Designing a minibinder for a Bet v I/Major latex protein domain

A glutamate in a loop, flanked by hydrophobic residues, marks the binding site on this target, a Bet v I/Major latex protein domain-containing protein from Pentapetalae. A second loop and a long helix complete the site. All structures and binding outcomes here are computed, not measured.

Target sequence: MIMGALTFTEELIIPVAAGKLFKAVSFDSNNLFPKLIPEIYRRIEIIEGDGGPGSIKKAEFSNRTNMAGNQVKCIKNRIDELDAENFSYKYSLIEGDGVMDKIEKITYEVKFETTPDGGSKNKMTSTYYTKGDFALTEQEIKEGKEKALGMYKVVEGYLLQNPDAYA

Starting binder, 78 residues: KDSDDEKTLIRFILAFLFGQIDVDEDFDFDFDDDDPDDPDEYLDYMERYFDEKGLPDSYFPLFESVFNRFFRLLPERR

Co-folded model of the target and the binder:
């Protein structure tokens, strides 16, 4: 059986220290995201594990609509790797009605590197594992990109205004 | 580049909340005269956008709530 895999990479320069950003989005997102955006994230719970590798985080949405116009109620991500020494983490989207119609899973690899000015260079690699012979449209890929870019911009703004957070 | 952060925020809100992601041409045209530090100019534009697209009346209040929350997080541009 042959499964399709499509890989995409994005890089961002963010004027926030790599360690702070790593802690905010990888370690503490279950607390941070519902606090920052309660209109989108109602709650994120660790439903298996302690938050480290092998853990499952379930995100419940207050308001989320997919491109077909249907409400997305929740998703589940599995934490695959959490490397605090190198500011790197990996996780996989493994469940989500309305977001996994064409895909088996999506794996994400995120690495934060310190830049000379004290900020970070953030590399995010996404691999979409498609079901059967389904193909992803440009808009489906763009949707994921816009959500990620926006989320990082929001977290950046928060961390700049709260310099003691995740110190 | 100058208003890129605000456009990123707007695209984020549209993609997450409403499943819509393509507003680039409308934004660039209407923001030539706008003050980038005034959120009401972005909100006025988006209110007209939702109305002209015939989108539900509930969209703008939800968009406004999220946009105002995050606009104050964006860095100053001037």
């Amino acid at each position: 059986m042959i499964m399709g895999a499509l890989t995409f990479t994005e890089e961002l320069i963010i004027p926030v220290a790599a360690g702070k950003l790593f802690k905010a989005v990888s370690f503490d997102s279950n607390n941070l995201f519902p606090k920052l955006i309660p209109e989108i994230y109602r709650r994120i719970e660790i439903i298996e594990g302690d938050g480290g590798p092998g853990s499952i985080k379930k995100a419940e949405f207050s308001n989320r609509t997919n491109m077909a116009g249907n409400q997305v109620k929740c998703i589940k991500n599995r934490i695959d790797e959490l490397d605090a020494e190198n500011f790197s983490y990996k996780y996989s989207l493994i469940e989500g009605d309305g977001v996994m119609d064409k895909i088996e899973k999506i794996t994400y690899e995120v690495k934060f590197e310190t830049t000379p000015d004290g900020g970070s260079k953030n590399k995010m690699t996404s691999t979409y594992y498609t079901k059967g012979d389904f193909a992803l449209t440009e808009q489906e890929i763009k949707e994921g990109k816009e959500k990620a870019l926006g989320m990082y911009k929001v977290v950046e703004g928060y961390l700049l205004q709260n310099p003691d957070a995740y110190a | 580049k100058d208003s890129d952060d605000e456009k990123t925020l707007i695209r984020f809100i549209l993609a997450f909340l409403f499943g819509q992601i393509d507003v680039d041409e409308d934004f660039d045209f209407d923001f030539d005269d706008d003050d980038p530090d005034d959120p009401d100019e972005y909100l006025d534009y988006m209110e007209r956008y939702f109305d002209e697209k015939g989108l539900p009346d509930s969209y703008f209040p939800l968009f406004e709530s999220v946009f105002n929350r995050f606009f104050r997080l964006l860095p100053e541009r001037r």

That glutamate is the target's E39, and the binder's helix 3 meets it with L62, S65, V66 and R69. The binder's helix 1 lies against the target helix around G150 and reaches the target loop around T65. Each variant is compared with the parent sequence, meaning the best design so far.

Binder L17, in helix 1, rests against target I40 and N63, and its backbone hydrogen-bonds to target T65. Is L17→E an upgrade over the parent sequence? No, it is predicted to be a large downgrade. No reliable bound arrangement emerges. A likely reason is that a charge is costly to bury against I40, especially near the target's acidic E39.

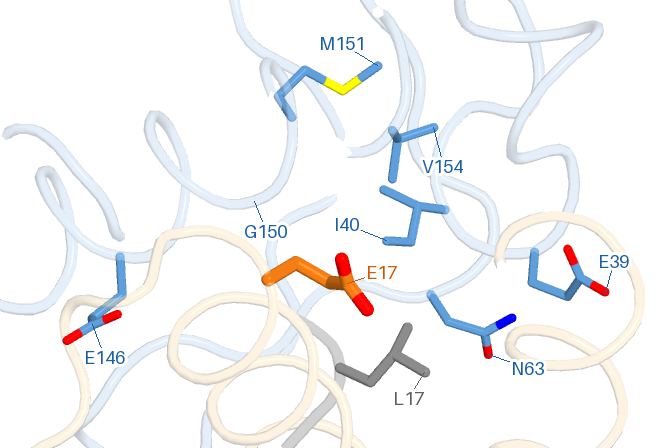
L17→E overlaid on the parent's pose, with the old side chain gray, the new one orange and target residues, including E39, I40 and N63, blue. Dashes in these pictures mark polar contacts in a single prediction; the description keeps to bonds found in a majority of the models.

Binder T8, also in helix 1, touches target L149. Is the T8→A variant a stronger or weaker binder than the parent sequence? Much weaker, by prediction. Alanine makes no lasting contact, and binder L74 loses its contact with target K153. A methyl group may be too short to support this part of the binder against the target helix.

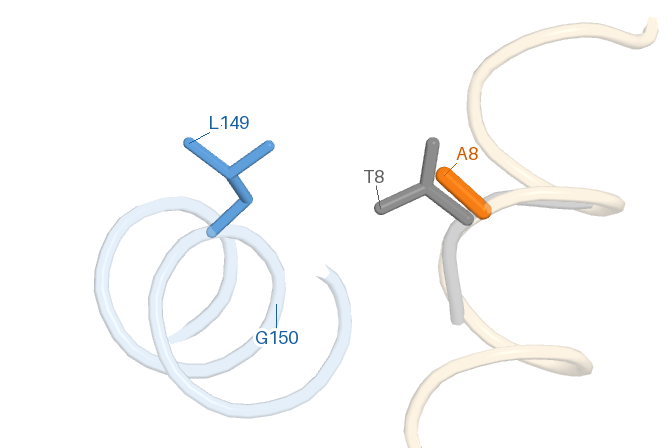
T8→A beside target L149 and G150.

In helix 3, binder V66 lies against target E39, and binder F70 against target I37 and V154. How does the binder fare with V66→T and F70→L together? It probably outperforms the parent in predicted binding. Both new residues keep the old partners. In the binder loop after helix 1, Q20 gains target M67, and D22 and D24 form salt bridges with target K142, while I21 leaves target Q139 and E143. Threonine may suit a charged neighbor, and leucine may fit the hydrophobic patch more easily, but neither can be credited alone. Both are carried forward in the new parent sequence.

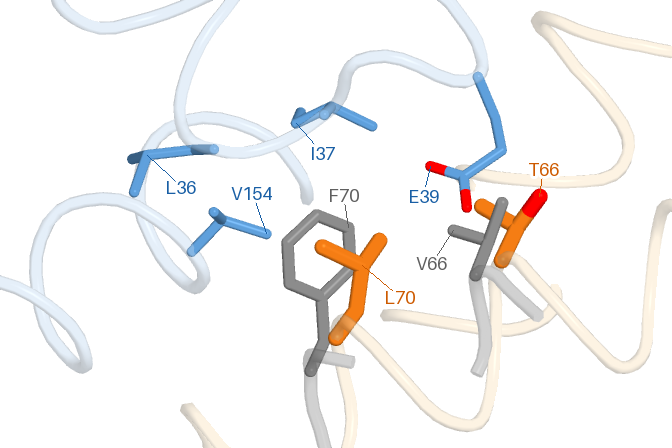
V66→T and F70→L with target L36, I37, E39 and V154.

Binder P75, in the tail after helix 3, contacts target K153 in this parent. Would P75→D make a poorer binder? No, it is predicted to be about as good as before. Aspartate only grazes target Q161, while binder T8 reaches target K153 and binder Q20 and L73 gain hydrogen bonds to target T65 and Q161, respectively. The proline contact seems dispensable, and the parent is unchanged.

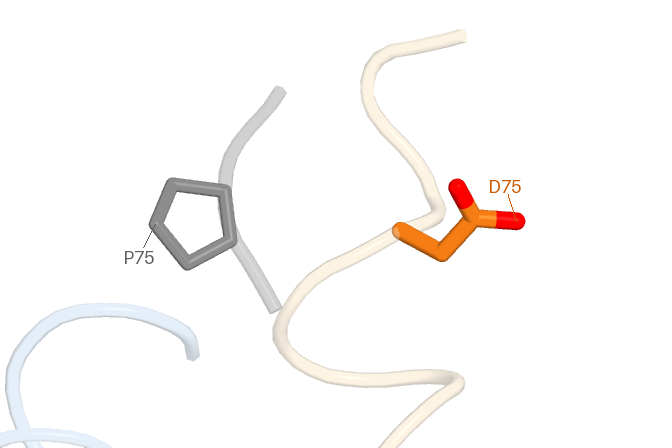
P75→D, with the parent binder overlaid on the variant's pose.

Would P75→A, which replaces that same proline beside target K153 with a small neutral residue, hurt binding? No, the prediction is no real effect. Alanine finds no stable partner, but binder L73 and E76 gain contacts with target Q161. The tail appears able to adjust, and the parent stays.

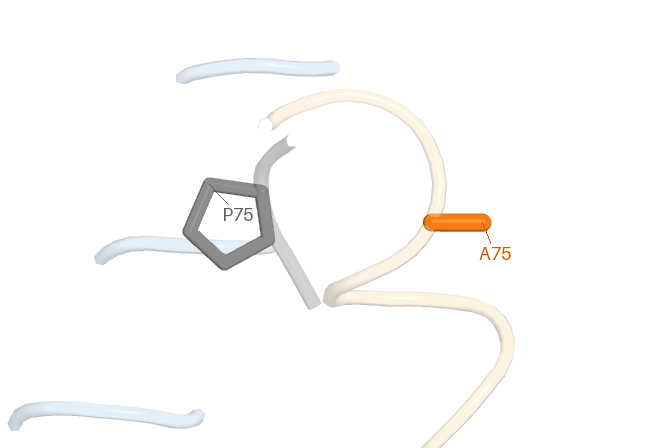
P75→A, with the parent binder overlaid on the variant's pose.

Binder F12, in helix 1, sits among target I37, I40, K147, G150 and M151. Is F12→M an upgrade? No, it is modelled as a sideways move. Methionine keeps K147, G150 and M151 but gives up the isoleucines, while binder F16 gains target M151. A flexible hydrophobic chain probably fills enough of the hollow, with help from its neighbor. The parent keeps F12.

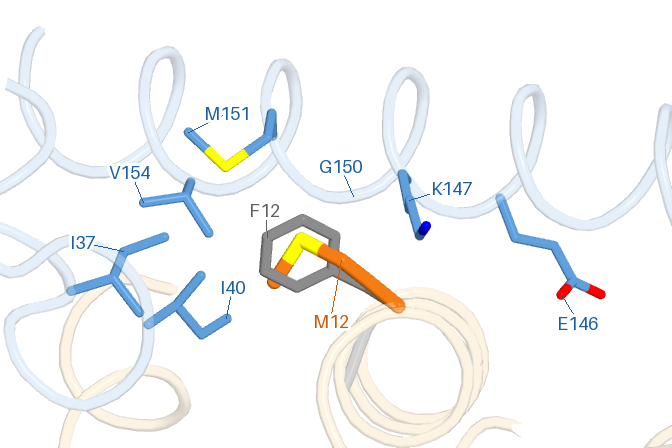
F12→M among target residues including I37, I40, K147, G150 and M151.

Binder F18, at the end of helix 1, brushes target T65. Binder R69, in helix 3, lies along target P38 and E39 and forms a salt bridge with the latter. Is the variant with F18→K and R69→S stronger or weaker? It is predicted to be far weaker. K18 pairs with target E143 and S69 hydrogen-bonds to E39, but the binder shifts: its F16 leaves target R64 and T65, and its L17 leaves target I40. Losing the arginine's salt bridge may be responsible, or the lysine may pull helix 1 out of place.

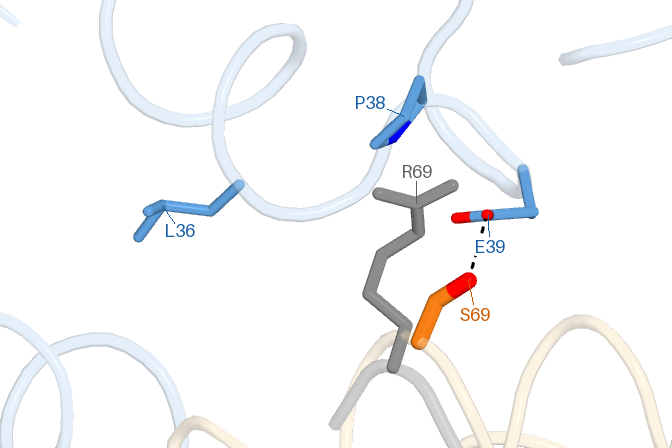
R69→S with target L36, P38 and E39.

Binder G19, just after helix 1, shares a backbone hydrogen bond with target T65. How does G19→Y affect binding when combined with R69→V, which replaces the partner of target P38 and E39? The variant is expected to underperform the parent by a wide margin. Neither new residue holds a contact, the binder moves, and its F16 and L17 lose their hydrogen bonds to T65. Glycine may allow a backbone shape that tyrosine cannot adopt, and valine cannot form a salt bridge. Either could explain the loss.

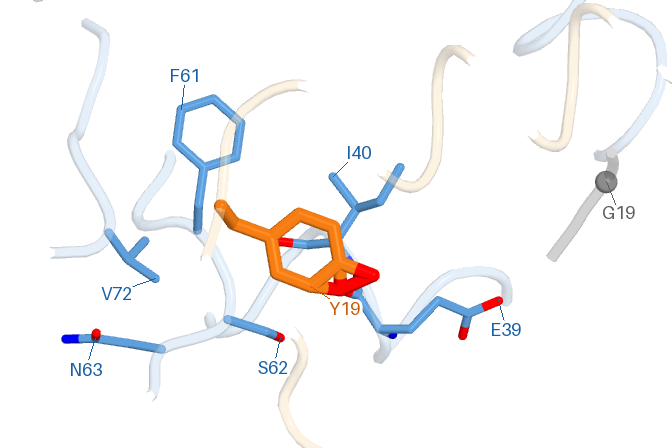
G19→Y, with the parent overlaid on the variant's pose, near target residues including I40, F61, S62 and N63.

Binder D22, in the same loop, forms a salt bridge with target K142. Would D22→N hurt how the binder sticks? No, it is predicted to make little difference. Asparagine only skims target Q139. Binder Q20 loses target M67, and binder L73 gains a backbone hydrogen bond to target Q161. This salt bridge probably adds little, as is common for ion pairs exposed to water. The parent keeps D22.

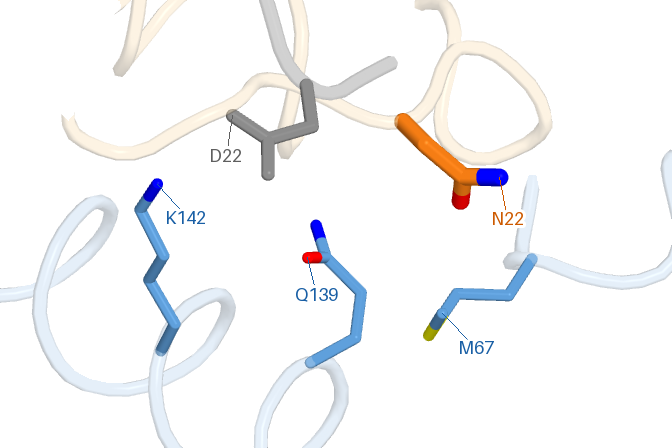
D22→N with target M67, Q139 and K142.

Binder D24, further along the loop, pairs with target K142 but lies near the like-charged target E146. Is D24→G an upgrade alongside R69→Y, which again removes the salt bridge to target E39? No, the computed result is a severe downgrade. No trustworthy complex emerges, so there are no contacts to explain it. Losing R69 is a plausible cause, although glycine could also loosen the loop.

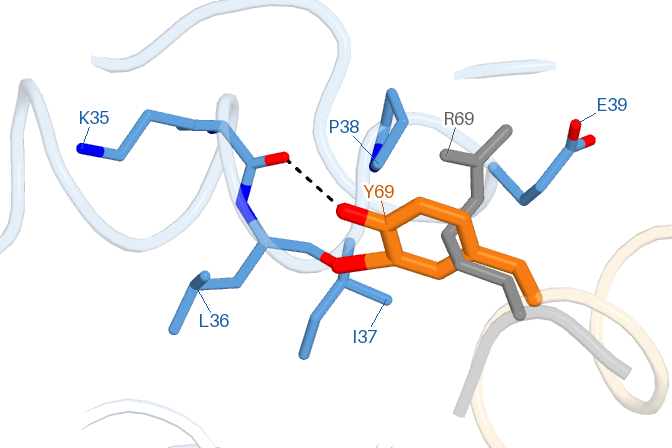
R69→Y beside target K35 through E39.

Binder F18 lightly touches target T65, and binder L70 rests on target I37 and V154. Is the variant with F18→E and L70→I stronger or weaker? Weaker, according to the prediction. I70 keeps the same partners, while E18 has none that persist. Binder A15, F16 and T66 gain target E143, F61 and I40, respectively, but F16 loses target R64 and T65, and binder L17 loses I40. F18 may help position the end of helix 1, though the differently branched isoleucine could also contribute.

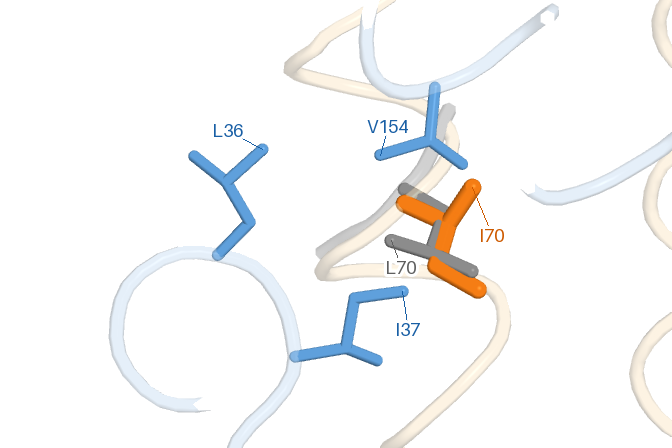
L70→I with target L36, I37 and V154.

The binder's loop residues D22 and D24 both pair with target K142. What do D22→Y and D24→W do to binding? The variant is predicted to roughly match the parent. Y22 lies against target K142 and E143, W24 makes no consistent contact, and binder Q20 loses target M67. Either the salt bridges matter little or tyrosine makes up for them. The parent stays, and this tolerance at position 24 points toward R69→Y as the costlier half of the earlier pair.

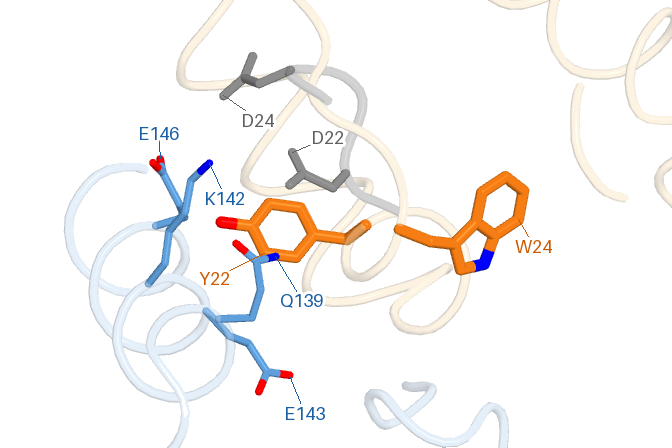
D22→Y and D24→W, with the parent overlaid on the variant's pose, near target Q139, K142, E143 and E146.

Binder F12 occupies the hollow between target I37 and I40 and the helix around G150. Would F12→W make a poorer binder? Yes, a much poorer one in the prediction. Tryptophan keeps the old partners, adds target V154 and hydrogen-bonds to the backbone of target K147. Binder D22 loses its salt bridge, but that loss is tolerated in other variants, so the contacts do not explain the result. The larger rigid ring may strain a space that accepts phenylalanine or methionine.

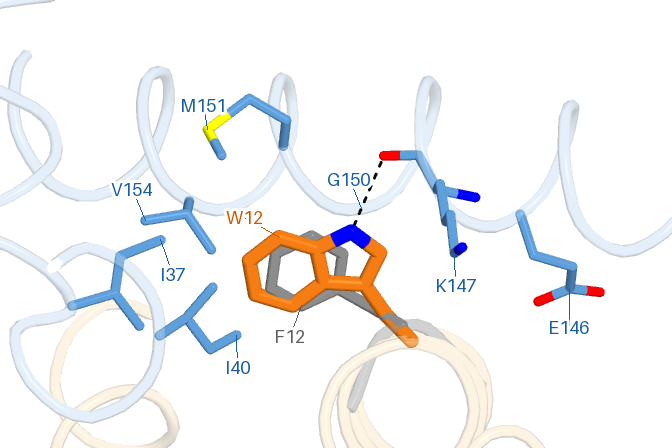
F12→W among target residues including I37, I40, K147, M151 and V154.

Binder D5, in helix 1, forms a salt bridge with target K153, and binder T66 touches target E39. Would D5→F with T66→D hurt binding? Yes, it is predicted to hurt badly. F5 still touches K153, without the charge pairing. D66 bridges to target R64 but sits close to E39. The binder shifts, its F16 losing R64 and T65 and its L17 losing target N63. Repulsion from E39 and the missing K153 salt bridge are both plausible causes.

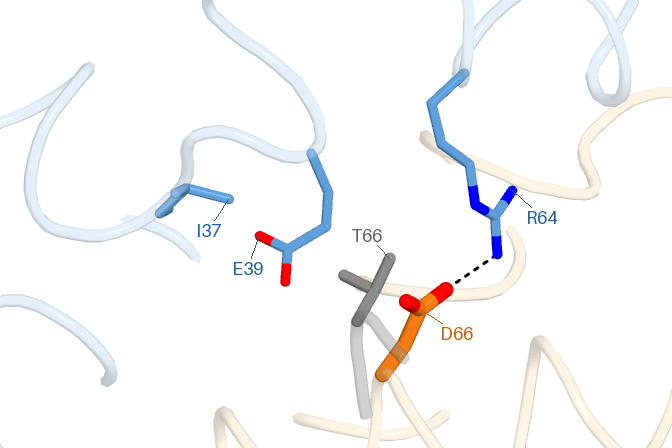
T66→D with target I37, E39 and R64.

Is P75→E, a longer acidic replacement for the binder proline touching target K153, an upgrade? No, it is another predicted sideways move. Glutamate forms no lasting contact, even with that lysine. Among other adjustments, binder R11 gains a salt bridge with target E146 but approaches the positive target K142. As with aspartate and alanine, position 75 seems to matter little, and the parent is retained.

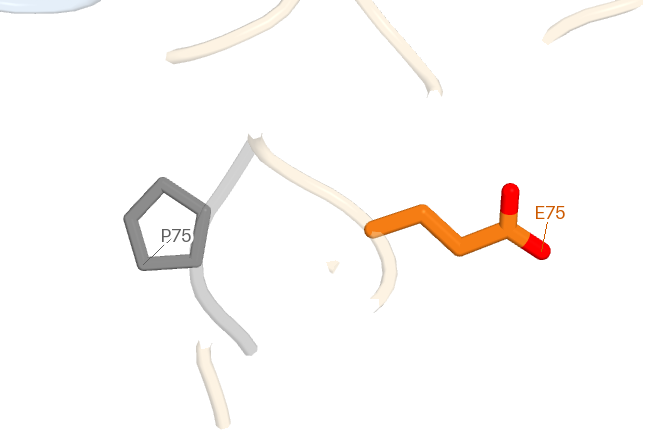
P75→E, with the parent binder overlaid on the variant's pose.

In the present parent, binder T8 makes only glancing contact with target L149 and G150. Is the T8→R variant stronger or weaker? Stronger, by prediction. Arginine lies along both residues and forms a salt bridge with target E146. Binder F16 gains target F61 but loses its hydrogen bond to T65, and binder I21 gains target M67 and Q139. Binder A15 and Q20 lose target K147 and M67, respectively. The long side chain probably supplies the packing that alanine lacks, along with a complementary charge. This mutation is kept.

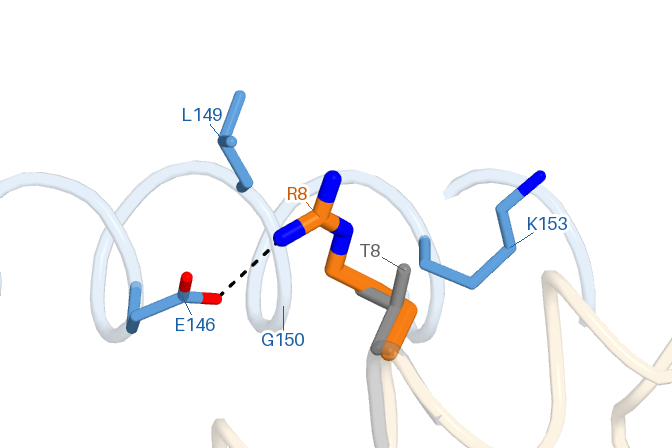
T8→R with target E146, L149, G150 and K153.

The best design overall carries T8→R, V66→T and F70→L. It is predicted to bind better than the starting design, and its interface is modelled with confidence.

Final sequence: KDSDDEKRLIRFILAFLFGQIDVDEDFDFDFDDDDPDDPDEYLDYMERYFDEKGLPDSYFPLFESTFNRLFRLLPERR

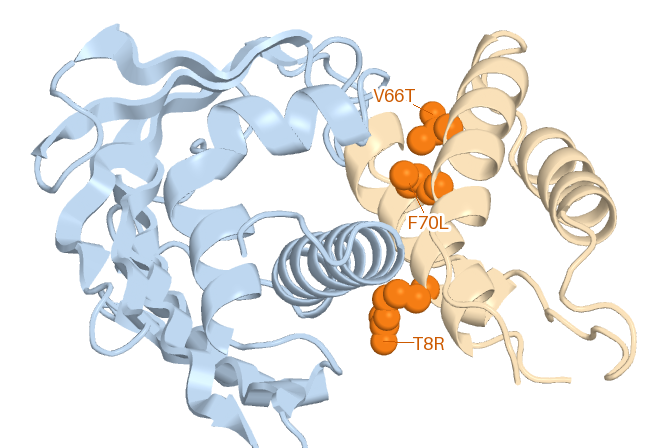
The final complex, with the target pale blue, the binder pale orange and the side chains changed by T8→R, V66→T and F70→L as orange spheres.

The predictions favor a hydrophobic center of well-sized side chains. Binder position 12 takes phenylalanine or methionine over target G150 and M151. Binder F16 and L17 cover target I40, and binder L70 meets target I37 and V154. The backbones of binder L17 and G19 hold the target loop at T65.

Around that center, they favor complementary polar residues. Arginine at binder position 8 spans target L149 and reaches E146. On evidence from paired mutations only, they also favor arginine at 69 and neutral threonine at 66 beside target E39, aspartate at 5 for target K153, and keeping binder F18 and G19. Binder positions 22, 24 and 75 appear more forgiving.

The predictions argue against glutamate at binder position 17, alanine at 8 and tryptophan at 12, and, less directly, against replacing R69 or placing an acid opposite target E39.